# Side-chain preferences at a minibinder interface with LSm5

A methionine on a strand near the C terminus marked the middle of the site on LSm5, a U6 snRNA-associated Sm-like protein from Fungi incertae sedis. Nonpolar side chains surrounded it, with charged residues at the rim. All structures and binding effects described here were computed, and none was measured.

Target sequence: MIELLDRSIGNRIKVILKADREFCGVLCGFDDFVNIVLEDVTEIFTNQEGRHECKLSRVLLNGNNICMIIPE

Starting binder sequence: MITKEEIIKKLIKIIEEAGKLPGGIPDSDVKKMKKWIEKTIANTDDNEYILAIIDHIIEMLERLEEDLDDESDKEAIAKLKEELRELEEEEKRR

Backbone model:
Amino acid sequence: MIELLDRSIGNRIKVILKADREFCGVLCGFDDFVNIVLEDVTEIFTNQEGRHECKLSRVLLNGNNICMIIPE
Amino acid sequence: MITKEEIIKKLIKIIEEAGKLPGGIPDSDVKKMKKWIEKTIANTDDNEYILAIIDHIIEMLERLEEDLDDESDKEAIAKLKEELRELEEEEKRR
């Protein structure tokens, strides 16, 4: 995962967390524990009412919750 | 020696099978992963990058496995992980 992140700094990525939560944004940085900073973020979640989006300026994601990363 | 085309085909098959598991990857994300794998591997000659992609898919399967309760689903994931480790060894020989 670290090598994929290193190649993706400055590019948009999708980060998929457990519990049907996803974040799409520009990868600004990460650390050795895979804590990730995204900017220009769209948060995506799905509930009984369907798919919802929320715009955020900047998000810090905890590596423990990350299921997968899809570079765009 | 395995070719990039063979690597792509095997990874895509594994991703499709992972997407069929209960509580697995949404269909839209499966499609995104397949496109990313096709584009990225076709456009790189970096062995280390290809190995990192394979490792990432193994890590994804490990995270999915943590939430599975059914023994047959766990066996299916274990088989997919074994296929990926074999593919890893083939790539190292390139």

The 94-residue minibinder met the site mainly through helices 2 and 3. Each variant was made from the running best, initially the starting design, and compared with it. All substitutions were in the binder.

## Helix 3 and the target's N-terminal helix

Y49D replaced a helix 3 tyrosine that rested against target L4 and R7. The substitution was predicted to destabilize the complex severely, and no reliable binding pose emerged. Aspartate could in principle pair with arginine, but probably could not replace the ring's broad contact surface.

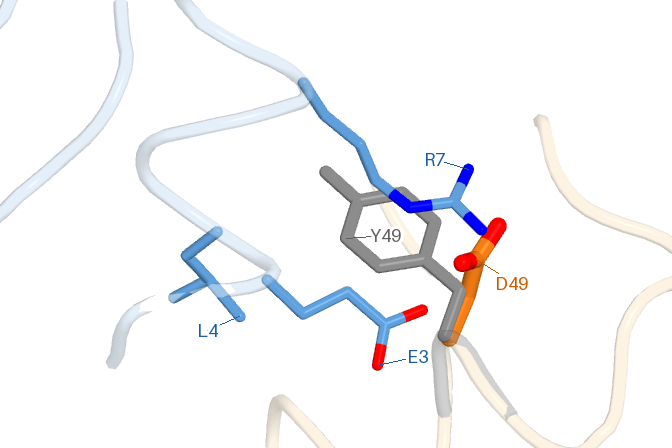
Y49D overlaid on the earlier pose near target E3, L4 and R7, with the old side chain gray, the new one orange and target residues blue. These views use one predicted model apiece and draw its polar contacts as dashes; the discussion ignores those that don't recur across predictions.

Y49A cut the same side chain back to a methyl group. A large destabilization was predicted, again without a dependable pose. Because alanine adds no charge, the loss of the tyrosine itself seemed the likely cause.

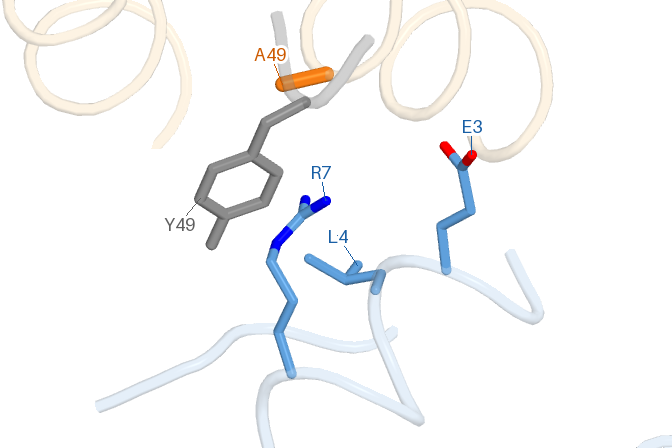
Y49A beside target E3, L4 and R7.

The next variant combined Y49N with E59P, also replacing a helix 3 glutamate that hydrogen-bonded to the backbone of target M1. The pair was predicted to destabilize the complex greatly, leaving its geometry uncertain. Asparagine lacks the ring and proline tends to break helices, so either could have been responsible.

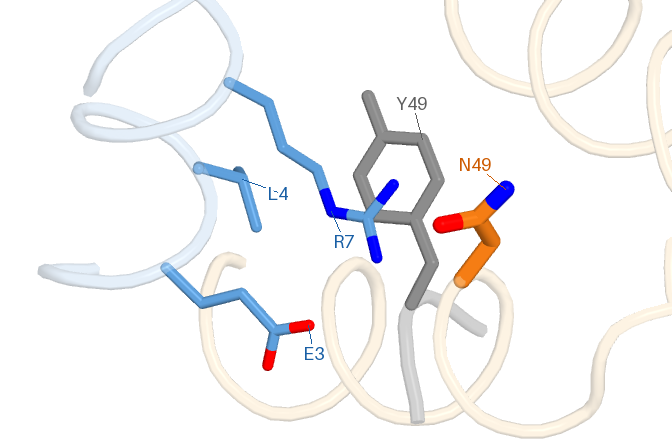
Y49N overlaid on the earlier pose near target E3, L4 and R7.

## Helix 2 and the target's strands

D29H altered a helix 2 aspartate that formed a salt bridge with target K14 and touched I16, but lay near the like-charged E22. It was predicted to stabilize the complex and became the running best. H29 lay against target I16 and D20 and hydrogen-bonded to the backbone of L17 and A19. Binder P26 and S28 also reached target D20, while binder K32 and M33 left target I70. Removing a negative charge probably let this end of the helix settle beside the acidic residues.

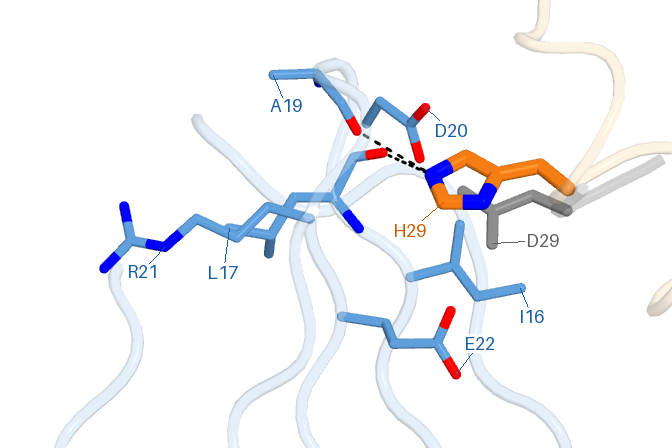
D29H near target I16, L17, A19, D20 and E22, with the old binder overlaid on the new pose.

M33L, at a helix 2 methionine touching target M68, was paired with Y49R, at the tyrosine covering target L4 and R7. Strong destabilization was predicted. L33 kept M68 and added I70, whereas R49 lost L4 and placed its positive charge beside R7. That repulsion was a plausible cause, although M33L was never tested alone.

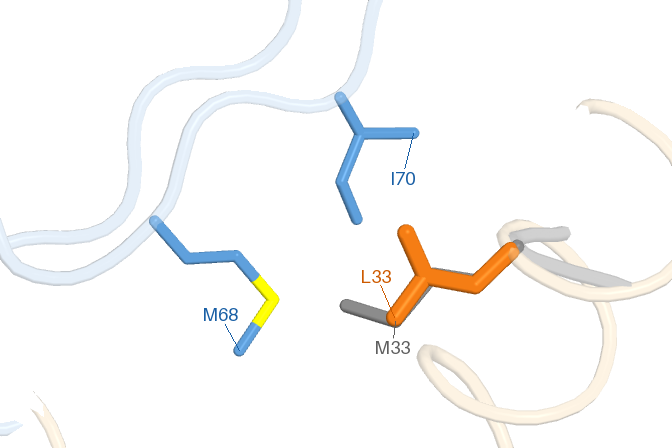
M33L near target M68 and I70, with the old binder overlaid on the new pose.

## The central patch and its borders

E59D shortened the glutamate that both touched target M1 and hydrogen-bonded to its backbone. The predicted stability of the complex was essentially unchanged, and the running best was retained. D59 kept the hydrogen bond without the packing, suggesting that the extra length mattered little.

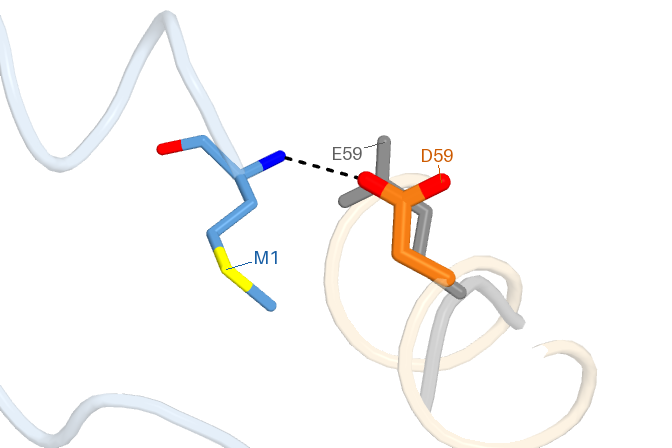
E59D beside target M1.

K39M changed a helix 2 lysine with no persistent target contact, and the accompanying L64R changed a helix 3 leucine that grazed target C67. Together they were predicted to destabilize the complex. M39 stayed clear of the target and R64 packed against C67, but the hydrogen bonds from binder S28 and H29 disappeared. The local contacts did not explain that distant loss.

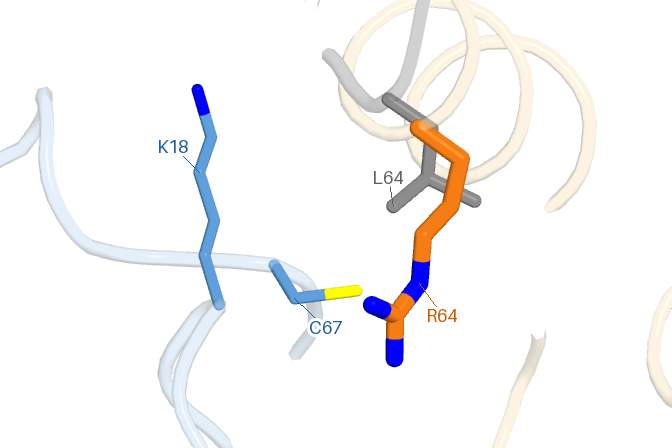
L64R near target K18 and C67.

W36F reduced a helix 2 tryptophan that spanned target L4, M68, I70 and P71. The modelled complex was greatly destabilized. F36 reached only I70 and P71, and binder S28 and H29 again lost their hydrogen bonds. A single ring was apparently too small to bridge this nonpolar patch.

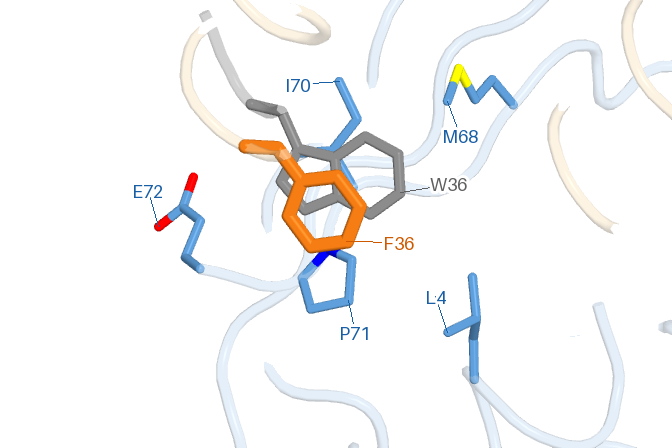
W36F among target L4, M68, I70 and P71.

M60F replaced a helix 3 methionine lying across target C67 and M68. This substitution was predicted to destabilize the complex. F60 retained only M68, and binder H29 lost its bonds to the target backbone. A flexible chain probably fitted this surface better than a rigid ring.

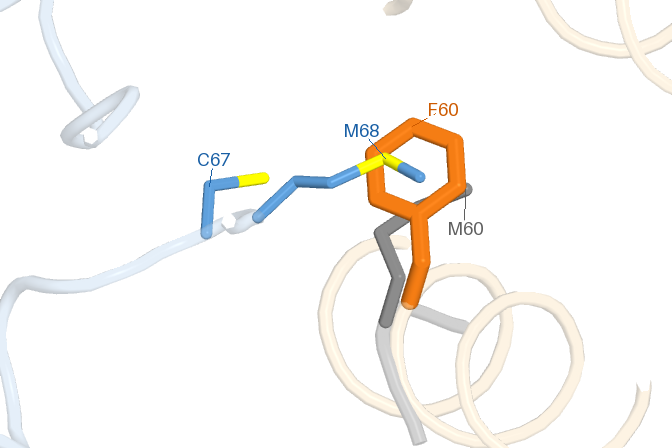
M60F beside target C67 and M68.

Y49W enlarged the ring over target L4 and R7, while R63Y removed a helix 3 arginine that touched target M1 and hydrogen-bonded to the backbone of G63 and I66. The prediction was a severe destabilization, with no trustworthy pose. Tryptophan may have fitted poorly, or tyrosine may have failed to replace arginine's hydrogen bonds; the variant could not separate the two.

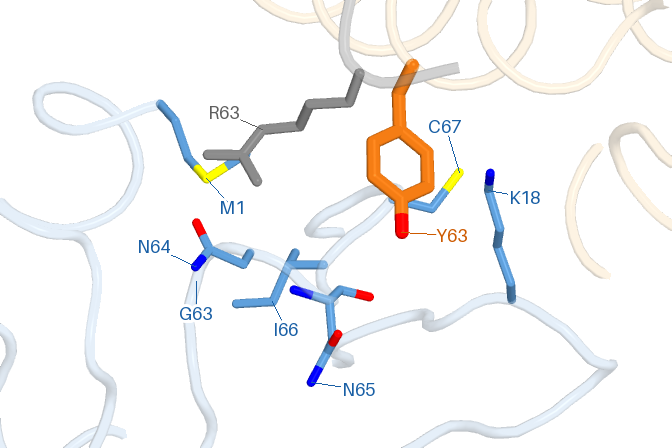
R63Y near target M1, K18, G63, I66 and C67.

W36Y and L64F changed the tryptophan on the nonpolar patch and the leucine at the edge of target C67. They were predicted to destabilize the complex. Like phenylalanine before it, Y36 kept target I70 and P71 but missed L4 and M68, which again suggested insufficient reach. F64 packed against C67 and binder H29 gained contacts, but the separate effect of L64F remained unknown.

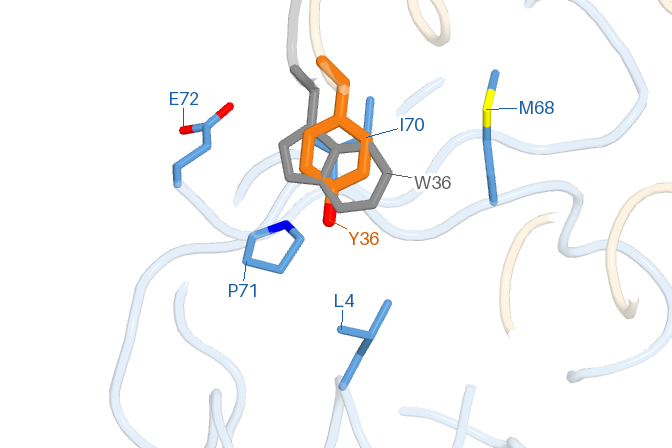
W36Y among target L4, M68, I70 and P71.

## The charged rim

K32F removed a helix 2 lysine salt-bridged to target E22, and D46V in the same variant replaced a loop aspartate in marginal contact with target R7. The complex was predicted to be far less stable, and the binder could not be placed with confidence. Both substitutions put nonpolar groups beside target charges, a likely penalty that could not be assigned to either alone.

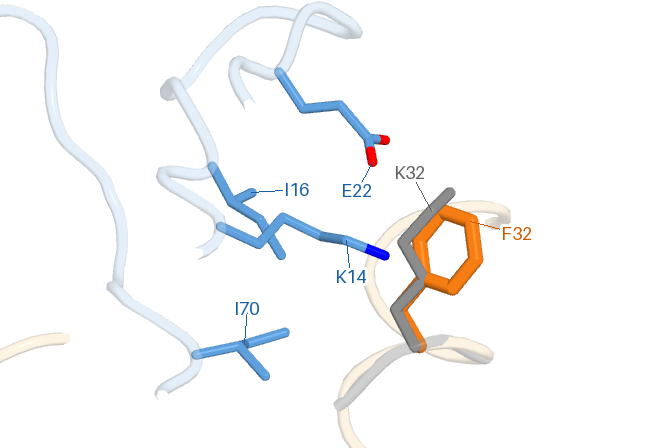
K32F overlaid on the earlier pose near target K14, I16, E22 and I70.

D55R reversed the charge of a helix 3 aspartate lying close to target E3. The substitution was predicted to stabilize the complex and joined D29H in the running best. R55 formed a salt bridge with E3, so the gain probably came from turning repulsion into attraction.

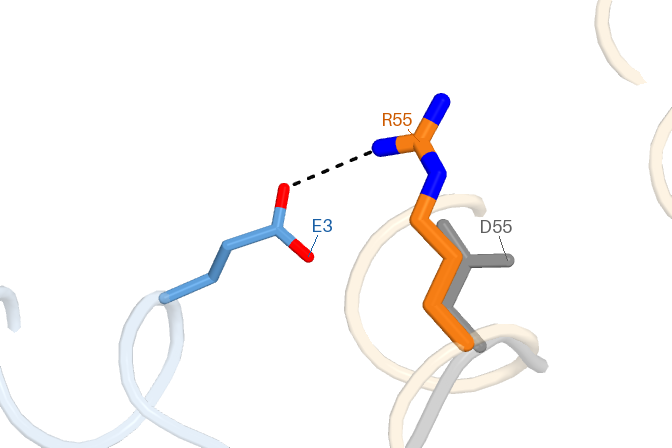
D55R beside target E3.

## Helix 3 across the site

H56M replaced a histidine that nestled among target M1, L4, M68 and I69 and hydrogen-bonded to the I69 backbone. It came with E59K, at the glutamate bonded to target M1. A large destabilization was predicted. M56 kept most of the packing but lost M1 and the hydrogen bond, while K59 only brushed M1. Binder W36 also lost target L4, and binder M60 lost M68. The two backbone hydrogen bonds may have held helix 3 in register.

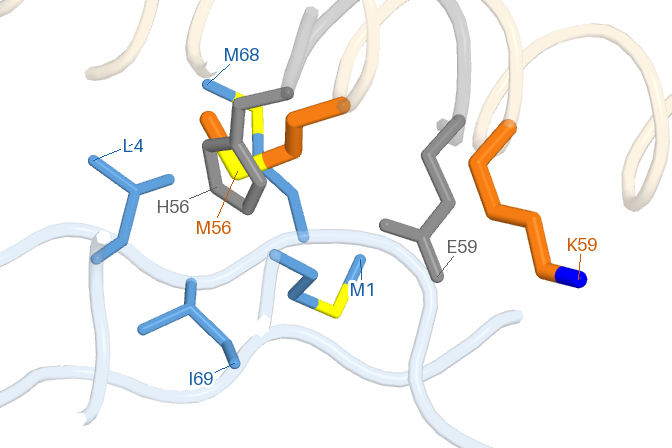
H56M and E59K near target M1, L4, M68 and I69.

Y49D was then tested in the current running best, where the tyrosine still covered target L4 and R7. It was again predicted to destabilize the complex severely. D49 scarcely reached R7, the salt bridges from binder D46 and R55 were lost, and binder A52 left target E3. The tyrosine thus appeared to support its neighbors' contacts as well.

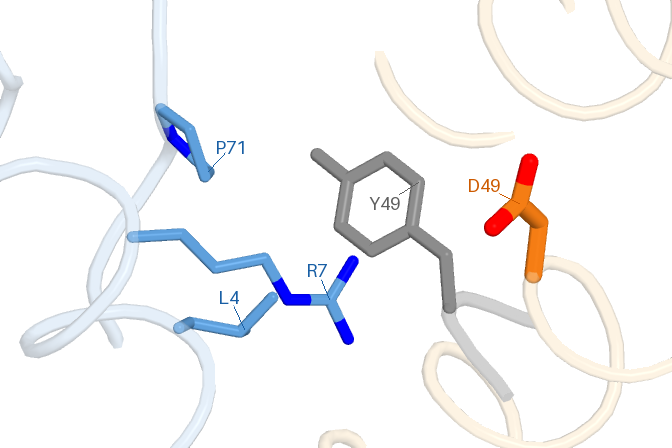
Y49D near target L4, R7 and P71.

I53T changed an isoleucine with no lasting target contact, and E66Q neutralized a glutamate salt-bridged to target K18. This helix 3 pair was predicted to destabilize the complex. T53 made no steady contact either, and Q66 barely reached K18. The lost salt bridge offered one explanation, though threonine could also have weakened the binder's own helix.

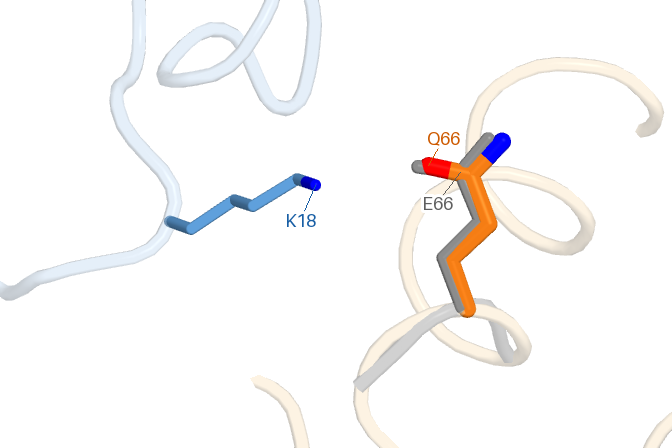
E66Q beside target K18.

## The loop before helix 2 and the central methionine

P26F replaced a loop proline resting on target D20, alongside I57M at a helix 3 position without steady target contact. The pair was predicted to stabilize the complex and was carried forward. F26 covered target A19 as well as D20, M57 grazed target M68, and binder L64 settled onto target C67. The added packing may have outweighed the loss of H29's bonds to the target backbone, but neither substitution could be credited alone.

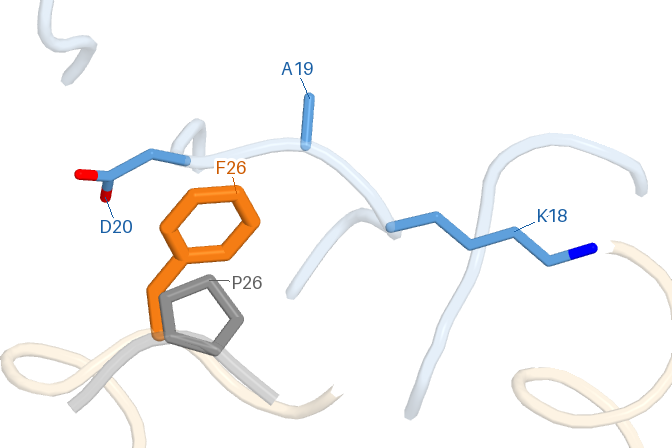
P26F near target K18, A19 and D20.

## The complete interface

The best design overall carried P26F, D29H, D55R and I57M. Its interface was modelled with confidence, and its complex was predicted to be much more stable than the starting one.

Final binder sequence: MITKEEIIKKLIKIIEEAGKLPGGIFDSHVKKMKKWIEKTIANTDDNEYILAIIRHMIEMLERLEEDLDDESDKEAIAKLKEELRELEEEEKRR

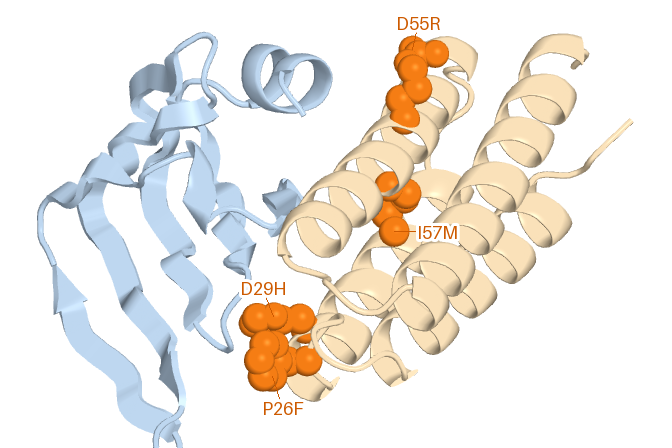
The final complex, with the target pale blue, the binder pale orange and the side chains that differ from the start as orange spheres.

The predictions favored a broad packing core: binder W36 across target L4, M68, I70 and P71, binder Y49 over target L4 and R7, and a flexible M60 on target C67 and M68. Around it, they favored keeping the hydrogen bonds to the target backbone from binder H56, R63 and an acidic residue at 59, although 56 and 63 were changed only in pairs.

At the rim, the predictions favored arginine at binder 55 opposite target E3 and histidine over aspartate at binder 29. Paired variants also supported keeping binder K32, D46 and E66 opposite target E22, R7 and K18, respectively, and adding F26 together with M57. They argued against smaller rings at 36, small or charged side chains at 49, a rigid ring at 60, and acidic residues facing the target's own.